Scientist: The target is a DUF503 domain-containing protein from a Clostridiales bacterium.

Its sequence, possibly just one domain, is: MMHLLVVTASLRAPWCTSLKDKRSVVKPLVQKIRQQFNVSANESGHQDSHTMMEITIAGLSFDTASGDSLNEALYGFIQRNTQAEIIAWDAEYR

The starting design, an 85-residue minibinder, is: NEEIEVLELFLYFHRETLRELEAEFRDIARAIRALAAAAGKSKRAKRKYNKDRRKARQIKQQIKKVKRQIKQIIEVLKELKKQSQ

Predicted starting complex, target first:
Amino acid sequence: MMHLLVVTASLRAPWCTSLKDKRSVVKPLVQKIRQQFNVSANESGHQDSHTMMEITIAGLSFDTASGDSLNEALYGFIQRNTQAEIIAWDAEYR
Amino acid sequence: NEEIEVLELFLYFHRETLRELEAEFRDIARAIRALAAAAGKSKRAKRKYNKDRRKARQIKQQIKKVKRQIKQIIEVLKELKKQSQ
Repeated sequence: MMHLLVVTASLRAPWCTSLKDKRSVVKPLVQKIRQQFNVSANESGHQDSHTMMEITIAGLSFDTASGDSLNEALYGFIQRNTQAEIIAWDAEYR
Repeated sequence: NEEIEVLELFLYFHRETLRELEAEFRDIARAIRALAAAAGKSKRAKRKYNKDRRKARQIKQQIKKVKRQIKQIIEVLKELKKQSQ
């Protein structure tokens, strides 16, 4: 059964002191996610925060196993590809 | 139909991505034009100009990928909607 896996990830980069600093963290991360996975990925919250960012990722899932695998792969990929700390992770099948 | 609703939501997310990327491209294109004269006169300005040009190419590649994904989703939606009639 086809579903849309929708992940809302909140991250914290405490060293950022400006919106420019945060963009230098979030923009490359989102670009890498789009390149590595067949998903959409956008910053979706905390746009006015210097240290907080929210990313929404959406990808097709054709069964529970593949959706869970994508969710796990996204989590691990983000951990390896940014110094920002994951502080919340919400995964939903729509 | 549930598949139609899923794909329409996915299309929405890709269209949001495209809008963001197109805005980013317009911003970097303006920055590149503003730096063009200074890049001929300063090594610092030339490095920034070249960096911005590389970023612009990366953004354009992402735009092309997202547009292909949007087209594919639209084609699948058209077929599913025919079948549901």

Where is the site?

Colleague: It spans a target helix bearing Lys27, Gln31 and Arg34, strands bearing Leu4, Ser40, Asn42, Leu60 and Arg94, and nearby loops. The binder meets it with its first two helices. All the structures and outcomes we discuss are computed, and none is measured.

Scientist: The first candidate has Leu7Ala and Glu24Arg, both in the binder's first helix. Leu7 rests against target Met2 and Leu60, and Glu24 forms a salt bridge with target Lys27. What happens?

Colleague: It ranks far worse, so the starting design remains the incumbent. Ala7 loses hold of the target, and Arg24 sits near target Arg34. Lost hydrophobic contact and charge repulsion could both contribute.

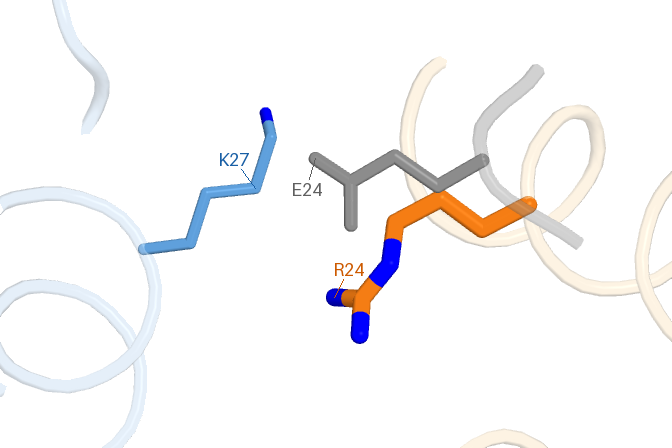
Glu24Arg is shown with target Lys27, with the old side chain gray, the new one orange and target residues blue. The close-ups each come from a single predicted structure, whose polar contacts are dashed; the description keeps to bonds found in a majority of the models.

Scientist: What about Leu9Phe with His14Thr? In the same helix, Leu9 touches target Leu4 and Arg94, and His14 touches target Ser40.

Colleague: That ranks worse and is dropped. Phe9 keeps the same partners and Thr14 hydrogen-bonds to target Ser40. Binder Phe13 gains contact with target Ser40 through Asn42, but binder Glu3 and Val6 lose target Met2, and Val6 also loses target His3. The helix may shift at its N-terminal end's expense.

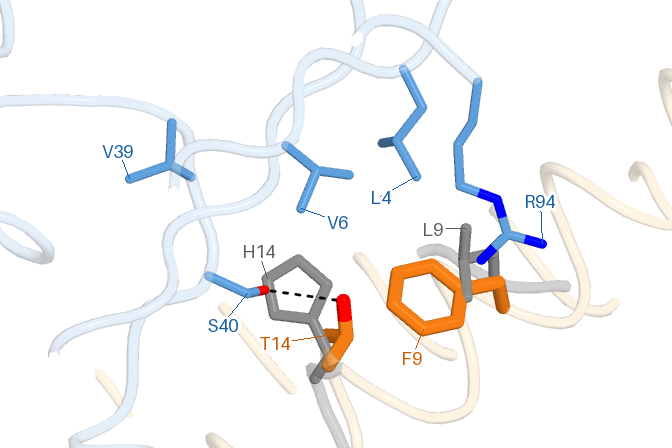
Leu9Phe and His14Thr are shown with target Leu4, Ser40 and Arg94.

Scientist: Next are Val6Ile and Thr17Arg. Binder Val6 lies against target Met2, His3 and Leu4, while Thr17 touches target Arg34 and hydrogen-bonds to target Asn42.

Colleague: By the model, this is far less likely to bind, and the incumbent stays. The binder cannot be placed reliably, so I can only infer that Arg17 repels target Arg34 or that isoleucine crowds its neighbors.

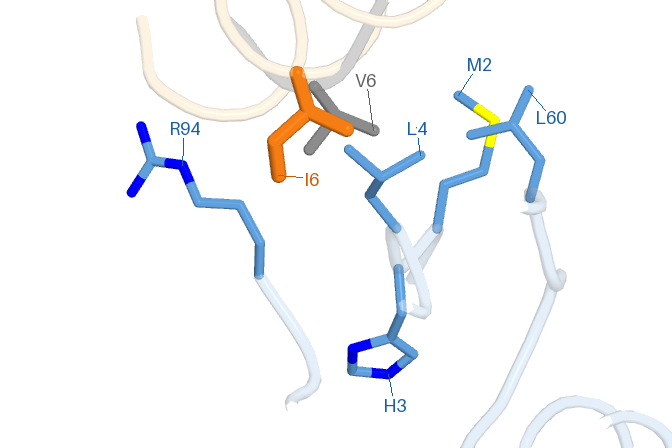
Val6Ile is shown with target Met2, His3 and Leu4.

Scientist: And Phe10Tyr with Gln62Leu? Phe10 covers target Leu4, Ala58, Gly59 and Leu60. Gln62, in the binder's second helix, touches target Gln31 and hydrogen-bonds to target Arg34.

Colleague: Together they are predicted to be harmless, but are not adopted. Tyr10 retains only target Leu4 and Leu60. Leu62 trades the hydrogen bond for contact along target Gln31, Arg34 and Gln35. Both may be tolerated, or a gain may offset a loss.

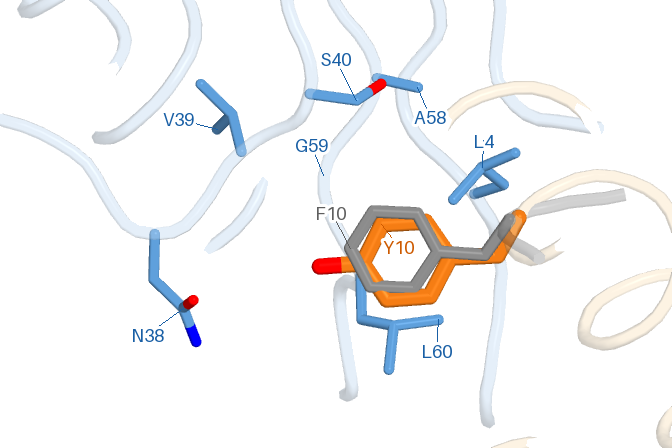
Phe10Tyr is shown with target Leu4, Ala58, Gly59 and Leu60.

Scientist: Now take Glu20Asn and Lys55Asn. Glu20 pairs with the charge of target Arg34 and touches target Asn42. Lys55, in the second helix, has no lasting partner on the target.

Colleague: This candidate ranks better and becomes the incumbent. Asn20 gives up the salt bridge and hydrogen-bonds to target Asn42, while Asn55 stays out of the interface. The amide pairing may help, as may removing a positive charge, but the contacts don't settle it.

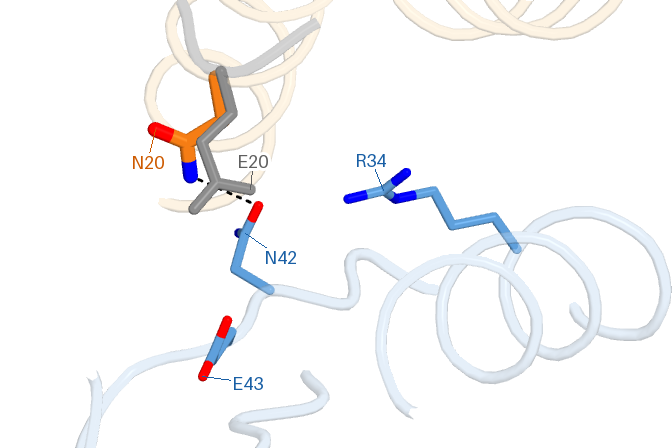
Glu20Asn is shown with target Arg34 and Asn42.

Scientist: On that background, how do Val6Leu and Leu9Glu fare? Binder Val6 meets target Met2, His3 and Leu4, and Leu9 meets target Leu4 and Arg94.

Colleague: They are predicted to be harmful and are discarded. Glu9 adds a salt bridge to target Arg94, but Leu6 now touches target Met2 and Arg94, leaving His3 and Leu4. Binder Leu7 also loses target Leu60, and Phe13 loses target Leu4. The new charge pair apparently cannot repay the disturbed hydrophobic packing.

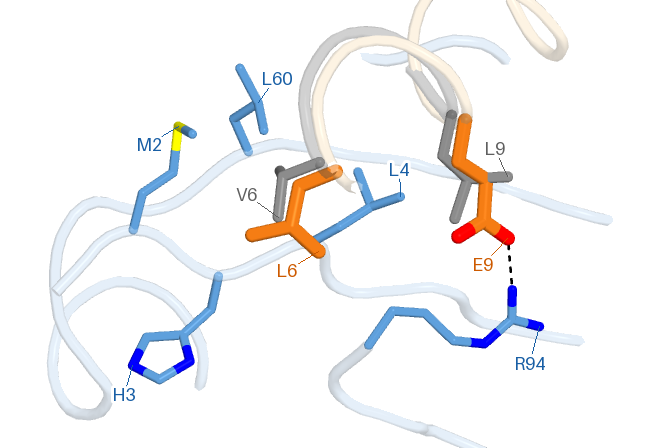
Val6Leu and Leu9Glu are shown with target Met2, His3, Leu4 and Arg94.

Scientist: Consider Phe13Val and Glu16Asp. Phe13 lies across Leu4, Val6, Thr56 and Ala58 on the target's strands, while Glu16 only grazes target Asn42.

Colleague: The prediction is weaker binding, so neither is kept. Val13 has just a backbone hydrogen bond to target Ser40, and Asp16 remains marginal. Binder Thr17 and Lys65 find new hydrogen bonds, but Thr17 loses target Arg34 and Phe10 loses target Ala58. Valine is probably too small to replace the ring.

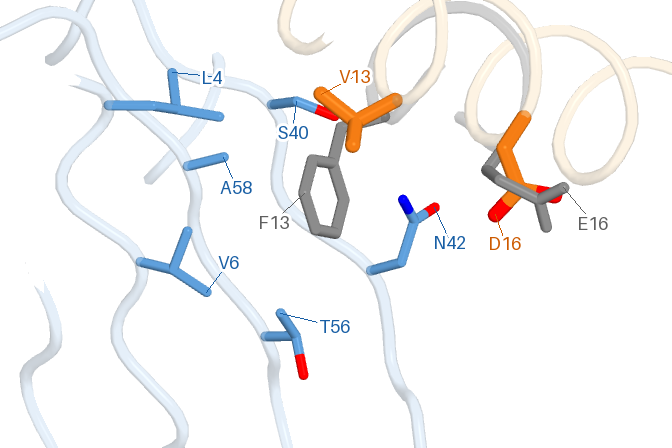
Phe13Val and Glu16Asp are shown with target Leu4, Val6, Asn42, Thr56 and Ala58.

Scientist: What of Thr17Asp and Glu24Asp? Thr17 contacts target Arg34 and Asn42, and Glu24 has its salt bridge to target Lys27.

Colleague: The pair is predicted to be helpful, and both enter the incumbent. Asp17 forms a salt bridge with target Arg34, touches target Ser40 and hydrogen-bonds to the backbone of target Ala41. Asp24 preserves the bridge to Lys27, and binder Asn20 settles against target Asn42. Giving Arg34 an acidic partner is a plausible reason, though the substitutions are not separated.

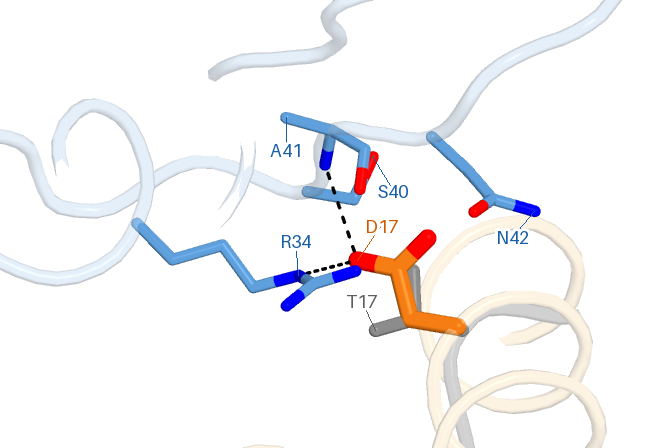
Thr17Asp is shown with target Arg34, Ser40, Ala41 and Asn42.

Scientist: Then come Glu16Leu and Ala38Met, both in the first helix. Glu16 skims target Asn42, and binder Ala38 makes no consistent contact.

Colleague: The ranking is essentially unchanged, as is the incumbent. Leu16 still only skims the target and Met38 doesn't engage it, which probably explains the indifference.

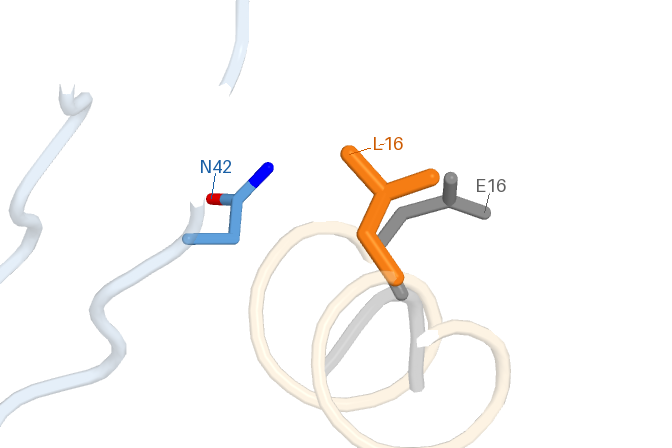
Glu16Leu is shown with target Asn42.

Scientist: At the binder's N-terminus, what do Glu2His and Glu3Asp do? Glu2 brushes target Met1, and Glu3 leans on target Met2.

Colleague: They are predicted to be harmless, without being carried forward. His2 contacts target Met1 and hydrogen-bonds to the backbone of target Met2, while Asp3 nearly lets go of Met2. Binder Phe10 loses target Gly59. These small exchanges may cancel.

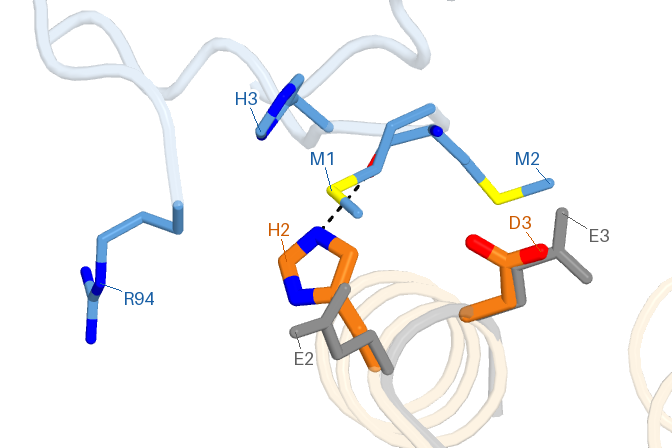
Glu2His and Glu3Asp are shown with target Met1 and Met2.

Scientist: How about Leu21Phe and Val66Ala? Leu21 lies against target Arg34, which Val66 just reaches from the second helix.

Colleague: This ranks about level with the incumbent, which stays. Phe21 touches target Gln31 as well as Arg34, and Ala66 remains peripheral. Binder Asp17 gains packing against target Ala41, but Gln62 loses target Gln31 and Phe10 loses target Gly59. There seems to be room for a ring, with no net benefit.

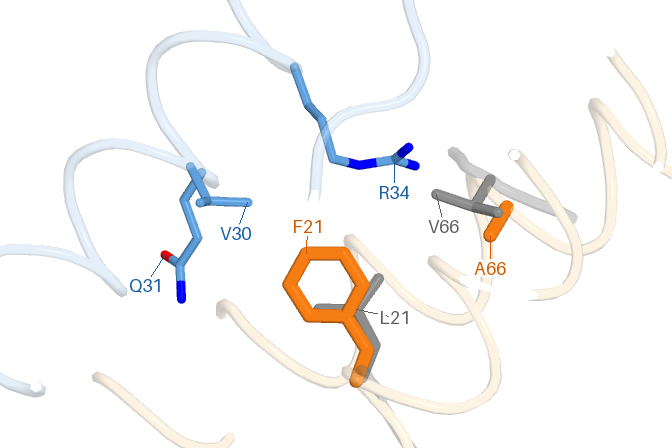
Leu21Phe and Val66Ala are shown with target Gln31 and Arg34.

Scientist: Next, Asp17Glu and Asn20Gly. Asp17 engages target Arg34, Ser40 and Ala41, and Asn20 hydrogen-bonds to target Asn42.

Colleague: By the model it is about as likely to bind, and we keep the incumbent. Glu17 retains the salt bridge and the bond to Ala41, and hydrogen-bonds to target Ser40, as does the backbone of binder Phe13. Gly20 contributes no steady contact, binder Gln62 loses target Gln31 and Arg34, and Phe10 loses target Gly59. Either acid seems to serve at 17, and the asparagine looks dispensable here.

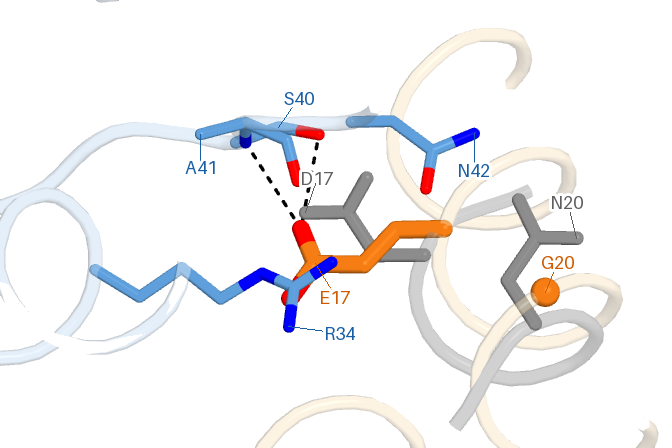
Asp17Glu and Asn20Gly are shown with target Arg34, Ser40, Ala41 and Asn42.

Scientist: And Asn20Leu with Leu21Ile? Asn20 has that bond to target Asn42, and Leu21 rests on target Arg34.

Colleague: Predicted binding is much the same, so neither is adopted. Leu20 touches Asn42 without a hydrogen bond, and Ile21 keeps Arg34. Simple nonpolar contact appears sufficient at both positions.

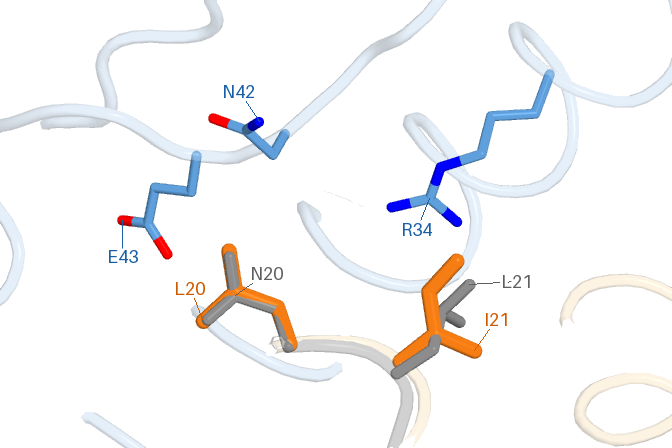
Asn20Leu and Leu21Ile are shown with target Arg34 and Asn42.

Scientist: What happens with Glu3Lys and Leu21Lys? Glu3 contacts target Met2, and Leu21 contacts target Arg34.

Colleague: The candidate ranks far worse and is set aside. No dependable binding arrangement emerges. Lys21 would put a positive charge beside target Arg34, where nonpolar side chains are tolerated, but the charge reversal at binder position 3 could also matter.

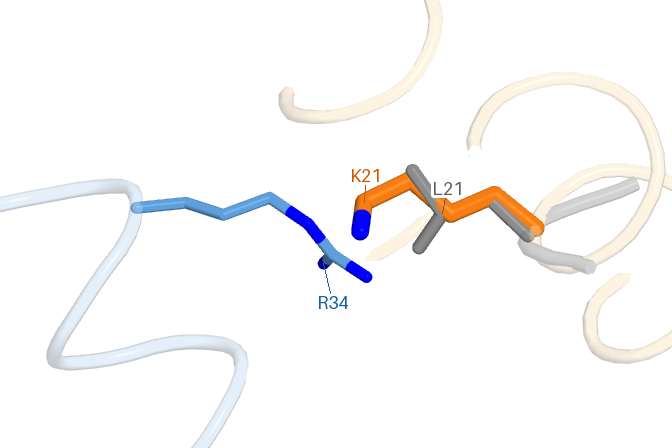
Leu21Lys is shown with target Arg34, with the variant overlaid on the earlier design's pose.

Scientist: Take Asn20Leu with Asp24Val. Asn20 bonds to target Asn42, and Asp24 pairs with target Lys27.

Colleague: It is predicted to bind far more weakly, and the incumbent stands. The model leaves the binder's position uncertain. Since Leu20 is tolerated alongside Ile21, suspicion falls on Val24, which cannot form the salt bridge and also favors helices poorly.

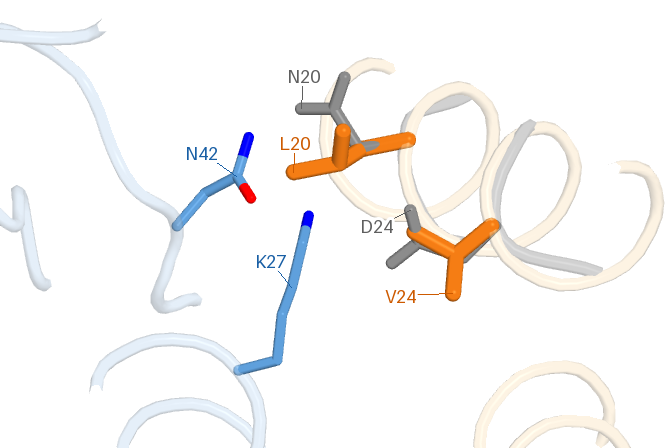
Asn20Leu and Asp24Val are shown with target Lys27 and Asn42, with the variant overlaid on the earlier design's pose.

Scientist: What about Phe10Tyr with Asp17Tyr? Phe10 covers target Leu4 and Ala58 through Leu60, and Asp17 engages target Arg34, Ser40 and Ala41.

Colleague: They are predicted to be very harmful and are not kept. Tyr10 again holds only target Leu4 and Leu60. Tyr17 touches target Arg34 and Ser40, without the salt bridge or backbone bond. Binder His14, Asn20 and Asp24 lose packing against target Ser40, Asn42 and Lys27, respectively. As Tyr10 is tolerated alongside Leu62, the likelier cause is a bulky Tyr17 pushing the helix away.

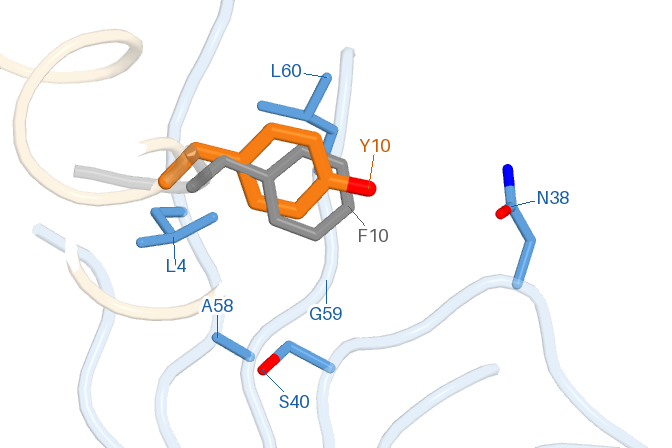
Phe10Tyr is shown with target Leu4, Ala58, Gly59 and Leu60.

Scientist: Which design is best overall?

Colleague: The one carrying Thr17Asp, Glu20Asn, Glu24Asp and Lys55Asn. It ranks better than the start, and its interface is predicted with confidence.

Its sequence is: NEEIEVLELFLYFHREDLRNLEADFRDIARAIRALAAAAGKSKRAKRKYNKDRRNARQIKQQIKKVKRQIKQIIEVLKELKKQSQ

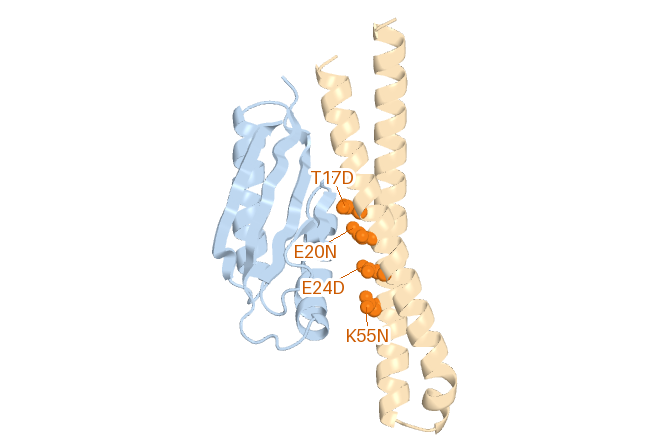
The final complex is shown with the target pale blue, the binder pale orange and side chains that differ from the start as orange spheres.

Scientist: So what does this target want from a binder?

Colleague: The predictions favor a helix with a hydrophobic stretch followed by an acidic one, though paired substitutions leave individual roles inferred. Binder Val6, Leu7, Leu9, Phe10 and Phe13 cover the target surface around Met2, Leu4, Ala58 and Leu60. Position 10 can take tyrosine, but candidates altering the others all rank worse.

Further along, the predictions favor aspartate or glutamate at binder position 17 for target Arg34, an acid at 24 for target Lys27, and a nonpolar side chain at 21. Binder positions 2, 16, 20, 38, 62 and 66 appear more forgiving. They argue against positive charges at 17, 21 or 24, a bulky ring at 17, losing the acid at 24, and shrinking the hydrophobic side chains at 7 or 13.